# Side-chain choices for a nanobody against a PIN domain

A tyrosine projects from a helix of our target, a PIN domain-containing protein from the TACK group of archaea. Its ring offers a surface to pack against and its hydroxyl a partner for hydrogen bonds, and our starting nanobody gathers around it. All structures and binding changes described here are computed predictions, not experimental observations.

Target sequence: MALLENDTIFAYLNEYDPNHATAERIFQKLEKGDIQVEISSVSLIEMELIYRSEKMEDKLLKHLAAVAALPNVKYIALTPDVAVASVYLRQTLNLTFFDSHYAATALNLDRTIISFDKAYDKVPGLTRIKPDTI

Starting binder: EVQLVESGGGLVQPGGSLTLSCAASGSIFSILISAWYRQAPGKKRELVAGINNGGSTNYMDSVKGRFTISRDNAKNSVYLQMNSLRAEDTAVYYCTALASSRDRNGVHLYWGQGTLVTVSS

This is the structural model for those sequences.
């Protein structure tokens, strides 16, 4: 069971995203139960911050509720150990703030992450799954 | 339980050399990343050098060319070779590792107790 990164969720929620078709196929499989994924609670916080900065607050409740209603998803709460590991990854690998949190979360689960972002390829012990291969 | 034990600190004159060692003991299964941090009195703790399990390294700018981090996977040990030491390198040096162990689930950050390096005439 892989951790689903927000870049795939955002690609699904925005029909104009160049990766929308790929994301749509993934979410169809998720709805059918052909795959199961994990989503970090930190992903929901990132979604809120991005929607506020992009002046999309009028869509936030609807989109957050839609993500919360997805079937075949296990939500992963942030733990202190994951938070500590995220800071360490950010410092030693120069990951961005949210990327470090998702990498640390996945390392403490099945060590797999679904993402378009190649930055995860430099994380030792983590396997990135390209969304177009799902 | 996993423990990190530093050794090799001490007093050294400017221009001298020291080798810091960090031995991981206990039920280590895998060290993904190791790094040395240092903290001088009244200063913030800072990353000095890091090494991952594939051997890729990184260094802070002020130590590049003078310090070399290495690891011995068979011994679960990490080393910091410090050459051309300067007064500003005076600090407590901490070994760290992001690792898994046989004793508990997941990957955790471990810290050593620190070893003092003093560069003084």
């Amino acid at each position: 069971m892989a951790l689903l990164e927000n870049d795939t969720i955002f690609a699904y929620l925005n029909e104009y995203d160049p990766n929308h078709a790929t994301a749509e196929r993934i979410f169809q499989k998720l709805e059918k139960g052909d795959i199961q994924v994990e989503i970090s609670s930190v992903s929901l916080i990132e979604m809120e911050l991005i929607y506020r900065s992009e002046k999309m607050e009028d869509k936030l409740l609807k989109h957050l509720a839609a993500v919360a209603a997805l079937p075949n998803v296990k939500y992963i709460a942030l733990t202190p150990d994951v938070a500590v590991a995220s800071v360490y990854l950010r410092q030693t690998l120069n990951l961005t703030f949210f990327d470090s949190h998702y990498a640390a979360t996945a390392l403490n689960l099945d060590r797999t992450i679904i993402s378009f972002d190649k930055a995860y390829d430099k994380v030792p012990g983590l396997t990135r799954i390209k969304p177009d291969t799902i | 339980e996993v423990q990190l034990v530093e050794s090799g600190g001490g007093l050294v004159q400017p221009g001298g050399s020291l080798t810091l060692s960090c031995a991981a003991s206990g039920s280590i299964f895998s060290i993904l990343i190791s790094a040395w941090y240092r903290q001088a009195p009244g200063k913030k703790r800072e990353l000095v050098a890091g090494i991952n399990n594939g051997g890729s390294t990184n260094y802070m700018d002020s130590v590049k060319g003078r310090f070399t981090i290495s690891r011995d996977n068979a011994k679960n040990s990490v080393y910091l070779q410090m050459n051309s030491l300067r007064a500003e390198d005076t600090a407590v040096y901490y070994c760290t590792a992001l690792a898994s162990s046989r004793d508990r689930n997941g990957v955790h950050l471990y810290w050593g107790q620190g070893t003092l390096v003093t560069v003084s005439s």

Numbering runs sequentially along each chain, without an antibody scheme. The tyrosine is target Y88, surrounded by binder I33 and A35 from CDR1, Y37 from the framework, and T96, L98 and L109 from CDR3. Farther out, binder L47 meets target T92, binder N52 meets target P124, and binder V107 and H108 hydrogen-bond to target N108 and D81, respectively. Each variant makes one substitution in the running best, which is initially this design.

## 1. N58S

The predicted interaction between the target and the N58S variant is essentially unaffected. In CDR2, binder N58 only grazes target T92, and the shorter serine keeps no lasting contact. There seems to be little to lose by trimming this side chain. We keep the starting design.

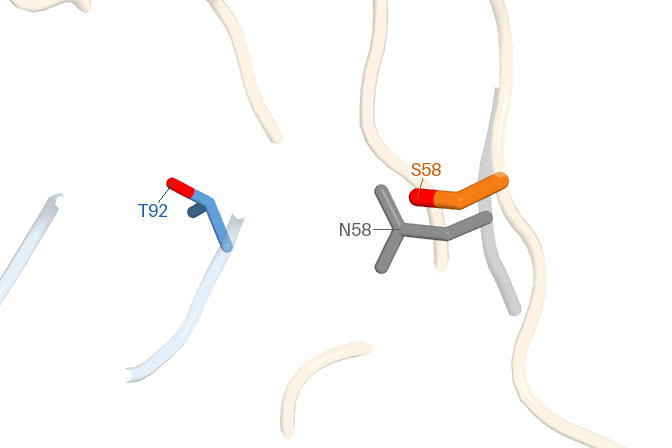
Binder N58S beside target T92, with the old side chain in gray, the new one in orange and the target in blue. Each close-up shows one of several predicted models, with close polar atoms joined by dashes; the description keeps to bonds found in a majority of the models.

## 2. S34W

The binder bearing S34W is predicted to perform like the running best. Serine and tryptophan both sit at the fringe of target Y88, so the large ring adds little direct contact from this CDR1 position. Elsewhere, binder L32 settles against target P124 and binder V107 against target L107, without a net benefit. The substitution is not carried forward.

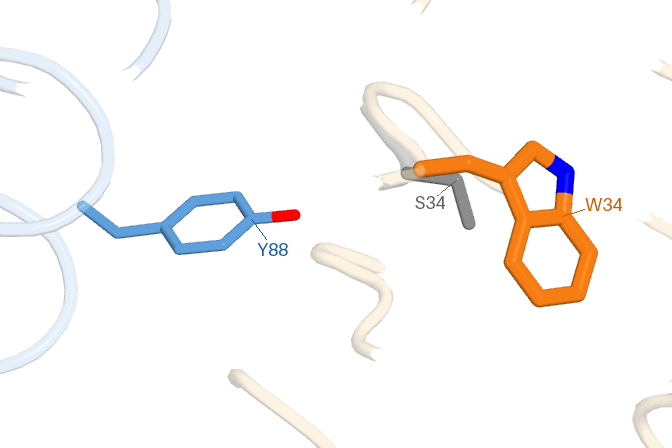
Binder S34W beside target Y88.

## 3. I33M

The binder is altered by I33M, and its modelled grip on the target loosens. Binder I33 lies against a largely nonpolar patch formed by target Y88, T92, L93 and P124. Methionine reaches the same residues, and binder L32 and V107 even gain packing, so the contacts alone do not explain the decline. Perhaps a flexible chain fits less snugly than the compact, β-branched isoleucine. We retain I33.

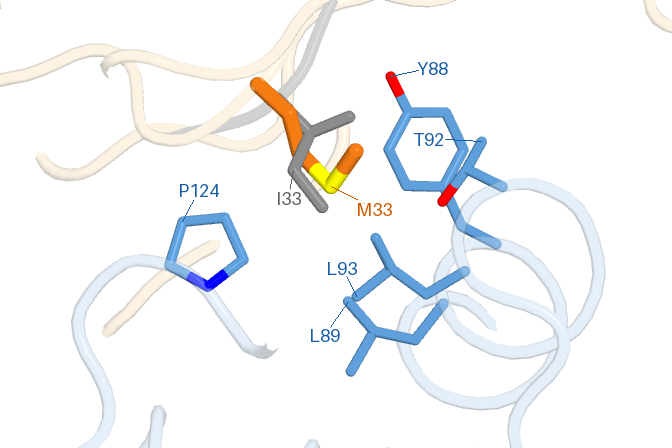
Binder I33M among target Y88, L89, T92, L93 and P124.

## 4. L32V

For variant L32V, predicted affinity decreases relative to the running best. In CDR1, binder L32 lightly brushes target L107, R111, P124 and G125, whereas valine packs against P124 alone. Binder I33 gains a backbone hydrogen bond to target Y88, and binder V107 packs against target L107.

These gains do not account for the result, although leucine's longer reach may be worth more than its light contacts suggest. L32 stays.

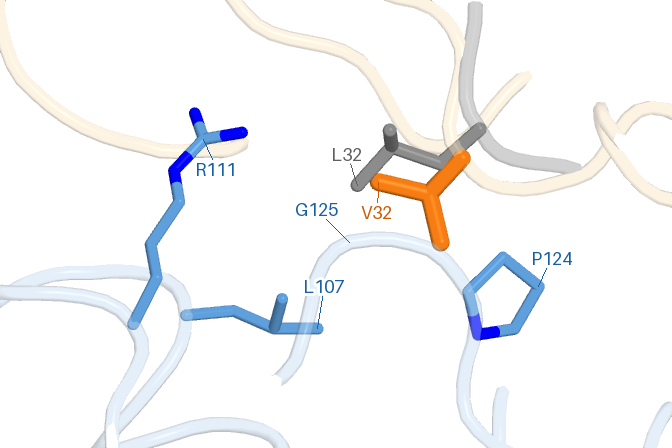
Binder L32V near target L107, R111, P124 and G125.

## 5. L109Q

With L109Q in place, the binder is predicted to fall far below the running best. Binder L109, in CDR3, rests against target V84 and Y88. With glutamine, the binder cannot be placed reliably, so we have no new contacts to interpret. A reasonable inference is that a polar amide is a poor replacement for hydrocarbon between a valine and an aromatic ring. We keep the leucine.

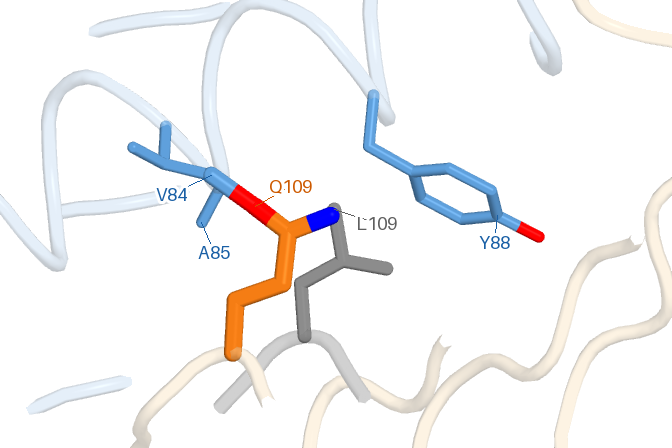
Binder L109Q with target V84, A85 and Y88.

## 6. V107A

Computed binding after V107A is weaker. Binder V107, also in CDR3, makes a backbone hydrogen bond to target N108. Alanine loses that bond and merely skims target L107, N108 and R111, while binder L98 loses its packing against target L89.

Alanine has the same backbone groups as valine, which suggests that the larger side chain helps hold the loop in position. The starting design remains the running best.

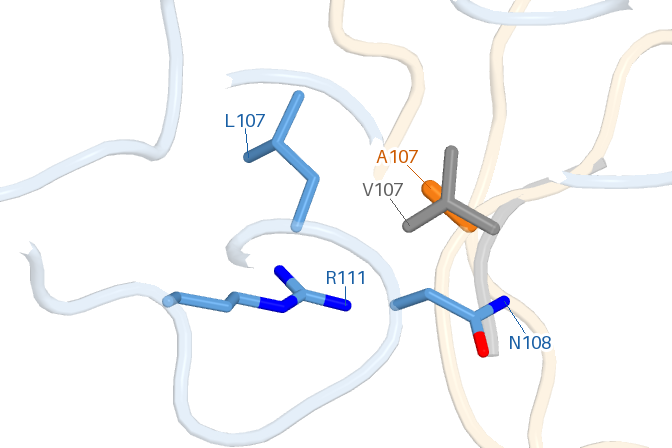
Binder V107A near target L107, N108 and R111.

## 7. S30E

The predicted interaction between the target and the S30E variant benefits greatly. Binder S30, in CDR1, has no stable partner on the target. Glutamate is longer and negatively charged, and it forms a salt bridge with target R111. Binder L32 also packs against target P124 and G125, and binder V107 against target L107.

Similar extra packing appears in earlier variants that bring no improvement, so the charge pair is the likeliest source of the gain. S30E becomes the running best.

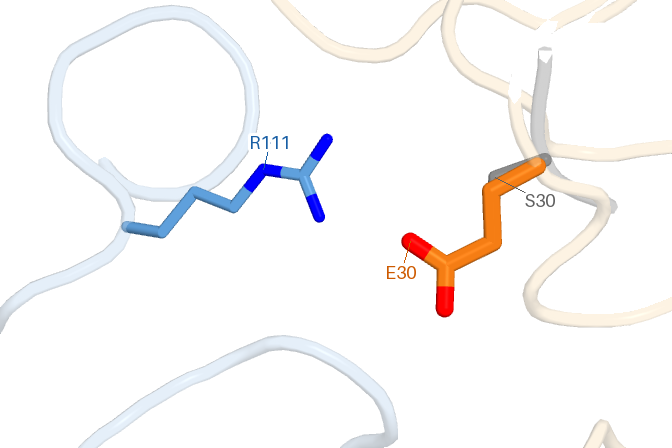
Binder S30E beside target R111.

## 8. N58Q

The binder bearing N58Q is expected to perform much like the running best, which now carries E30. Glutamine extends the amide by one methylene, enough to pack against target T92 and hydrogen-bond to its backbone, where asparagine only grazes it. The costs of ordering a longer chain and displacing water may cancel the benefit. We keep N58.

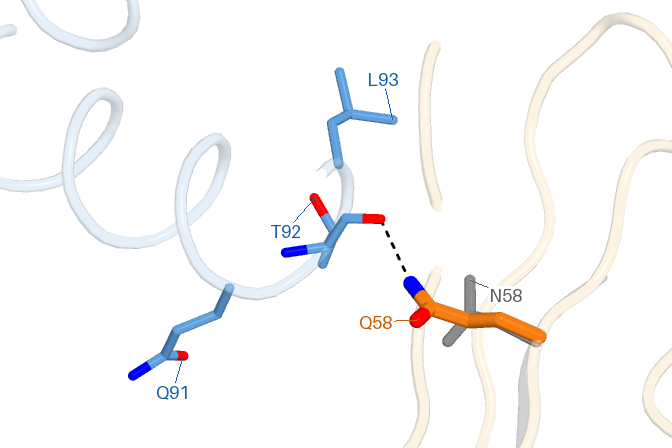
Binder N58Q near target Q91, T92 and L93.

## 9. I33L

The binder is altered by I33L, which loosens its predicted hold. Leucine keeps the packing against target Y88 and L93 but gives up T92 and P124. Because leucine and isoleucine are isomers, the comparison points to shape: moving the branch one carbon outward appears to leave part of the patch uncovered. The substitution is set aside.

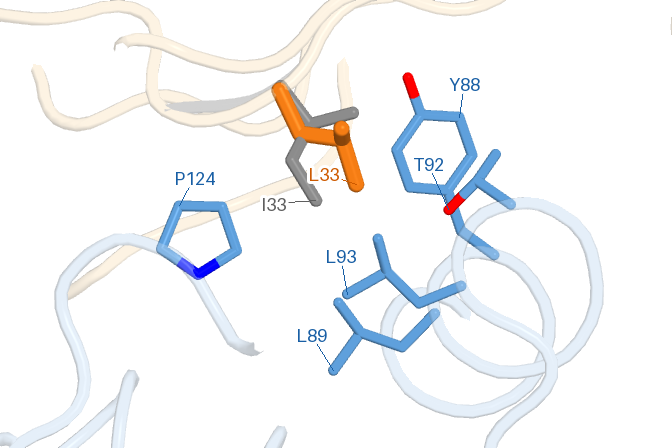
Binder I33L among target Y88, L89, T92, L93 and P124.

## 10. N53F

For variant N53F, computed affinity roughly matches the running best. At this CDR2 position, both side chains make only glancing contact with target P124. Binder L32 trades target G125 for L107, and binder L98 picks up target A85. An aromatic ring can stack well on proline, but it does not seem to be placed to do so here. N53 stays.

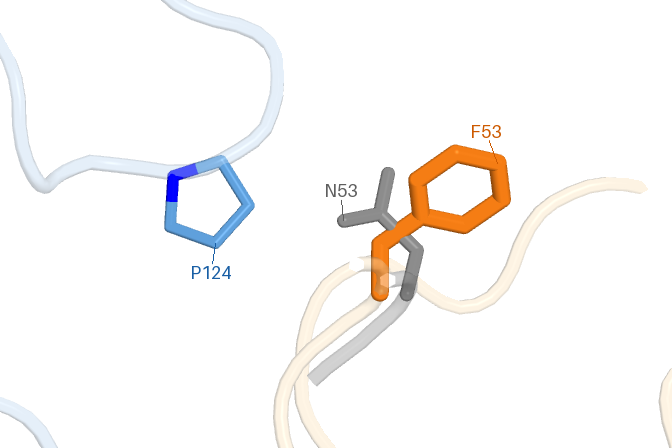
Binder N53F beside target P124.

## 11. I33N

With I33N in place, the binder is predicted to underperform the running best by a wide margin. Asparagine still packs against target Y88 and makes a hydrogen bond to T92, but packing against T92, L93 and P124 disappears. Elsewhere, binder L98 gains target A85 and binder L32 loses target G125. The polar bond apparently cannot repay the loss of nonpolar coverage, and we keep isoleucine.

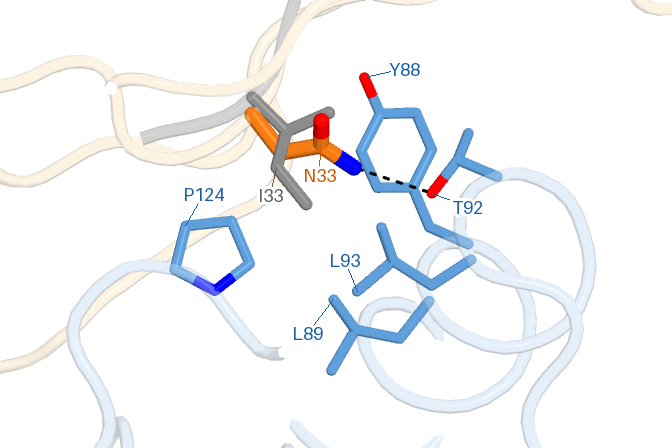
Binder I33N among target Y88, L89, T92, L93 and P124.

## 12. T96D

Predicted binding after T96D is much weaker. Binder T96, at the base of CDR3, packs against target Y88 and hydrogen-bonds to it. Aspartate still packs there, but the hydrogen bond now involves the backbone. Binder L47 loses target T92, binder L32 shifts from target G125 to L107, and binder L98 gains target A85.

The probable penalty is a charged carboxylate partly buried beside the ring, where it is poorly solvated. We retain T96.

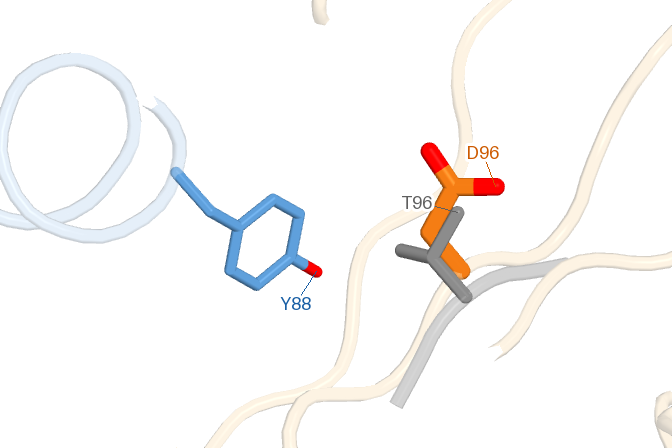
Binder T96D beside target Y88.

## 13. R104M

The modelled interaction between the target and the R104M variant is about unchanged. Binder R104, in CDR3, lies near target D81 but scarcely meets it, and methionine makes no persistent contact. Binder L98 gains target A85 while binder L32 loses target G125. Opposite charges can be neighbours without forming a useful salt bridge, as seems to be the case here. The substitution is not kept.

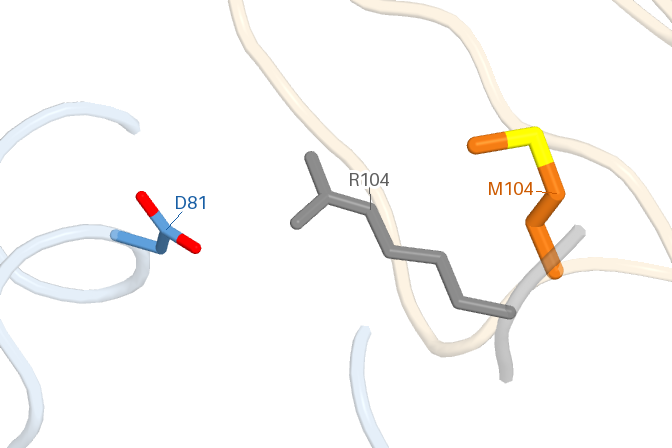
Binder R104M near target D81.

## 14. I33F

The binder bearing I33F is predicted to perform far worse than the running best. Phenylalanine packs against target Y88, T92 and P124 but misses L93. The disturbance also spreads: binder A35 and V107 lose their backbone hydrogen bonds to target Y88 and N108, respectively, and binder L98 comes off target Y88.

This pattern suggests that the ring is too bulky and pushes neighbouring parts of the interface apart. I33 is retained.

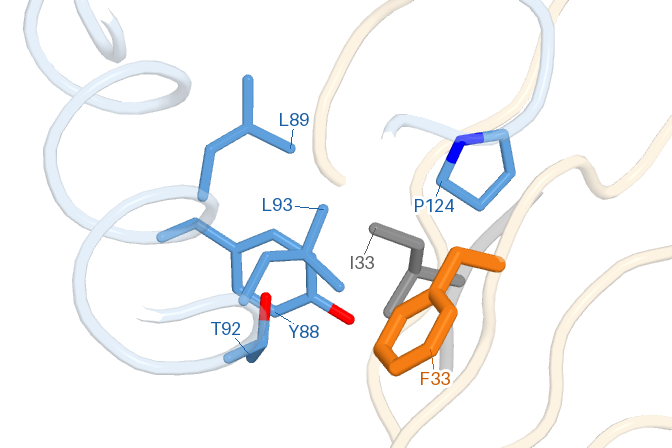
Binder I33F among target Y88, L89, T92, L93 and P124.

## 15. S34M

The binder is altered by S34M, and its computed grip tightens. Like serine, methionine hardly contacts target Y88, and the differences lie elsewhere. Binder Y37 gains packing against target Q91, binder N58 hydrogen-bonds to the backbone of that same glutamine, and binder L32 moves from target G125 to L107.

The effect may be indirect, with a flexible side chain settling its neighbours in a way that tryptophan does not, although S34W was tested without E30. The running best is now S30E+S34M.

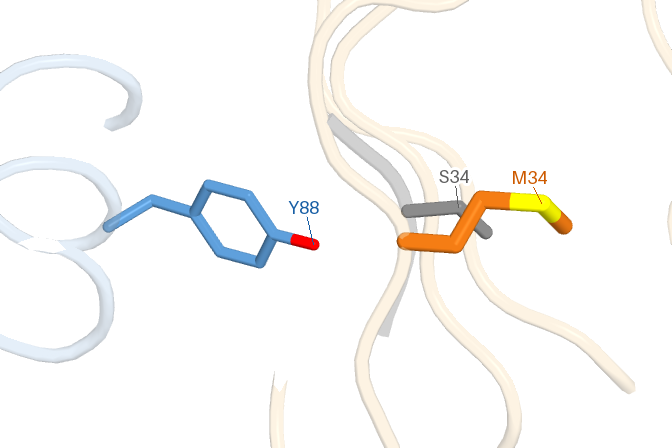
Binder S34M beside target Y88.

## 16. N52Y

For variant N52Y, predicted affinity decreases. In the running best, binder N52 in CDR2 only brushes target K122 and P124. Tyrosine packs against target T92, L93 and P124 and hydrogen-bonds to the T92 backbone, but binder A35 loses its backbone hydrogen bond to target Y88.

The ring reaches the patch already occupied by binder I33, and it may gain its contacts by disturbing the central fit. It is not carried forward.

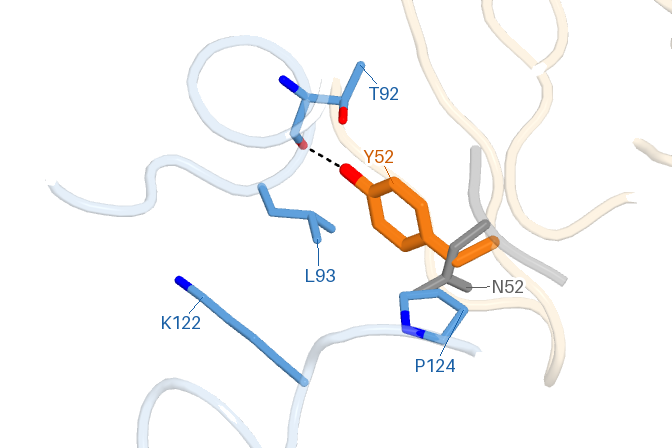
Binder N52Y near target T92, L93, K122 and P124.

## 17. N52T

With N52T in place, the binder is predicted to outperform the running best. Threonine turns asparagine's light touch on target P124 into packing. Binder Y37 loses its packing against target Q91, but the bond between binder A35 and target Y88 survives. A small, methyl-bearing side chain plausibly suits the proline ring without the crowding suspected for tyrosine. We keep this substitution.

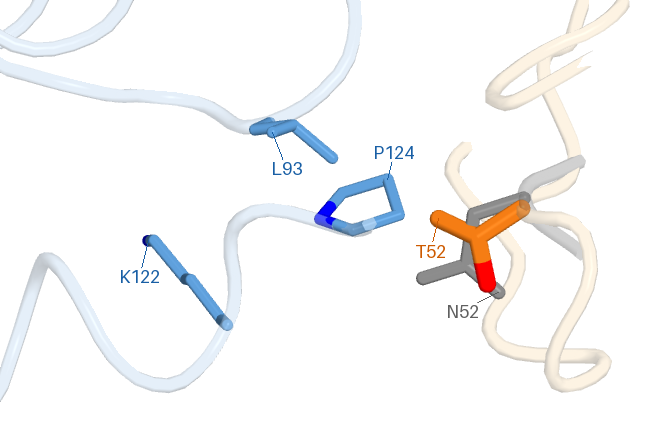
Binder N52T near target L93, K122 and P124.

## The resulting design and what the target asks for

The best design overall is S30E+S34M+N52T. It is predicted to bind far better than the start, and its interface is modelled with confidence.

Final binder: EVQLVESGGGLVQPGGSLTLSCAASGSIFEILIMAWYRQAPGKKRELVAGITNGGSTNYMDSVKGRFTISRDNAKNSVYLQMNSLRAEDTAVYYCTALASSRDRNGVHLYWGQGTLVTVSS

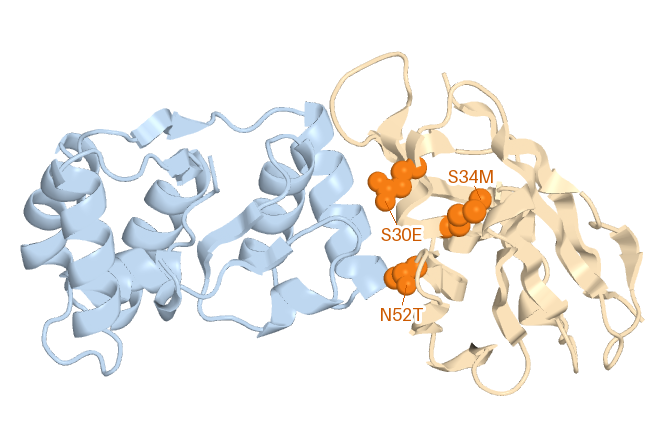
The final complex, with the target in pale blue, the binder in pale orange and the side chains changed by S30E+S34M+N52T as orange spheres.

The predictions favor a close, uncharged enclosure around target Y88, built from binder I33, A35, Y37, T96, L98 and L109. Position 33 appears to need both nonpolar chemistry and a particular shape, since isoleucine ranks above methionine and leucine, and far above asparagine and phenylalanine. Position 109 favors leucine over a polar amide, and position 96 favors neutral threonine over an acid.

Around this core, the predictions favor glutamate at binder position 30 to pair with target R111, a compact threonine at 52 against target P124, and methionine at 34, probably as indirect support. Binder L32 and V107 fare better than their shorter replacements, whereas positions 53, 58 and 104 are indifferent to the substitutions tried.

The predictions argue against adding polarity or charge to the packed surface around target Y88, and against large rings at binder positions 33 and 52, where they come with the loss of the backbone hydrogen bond between binder A35 and that tyrosine.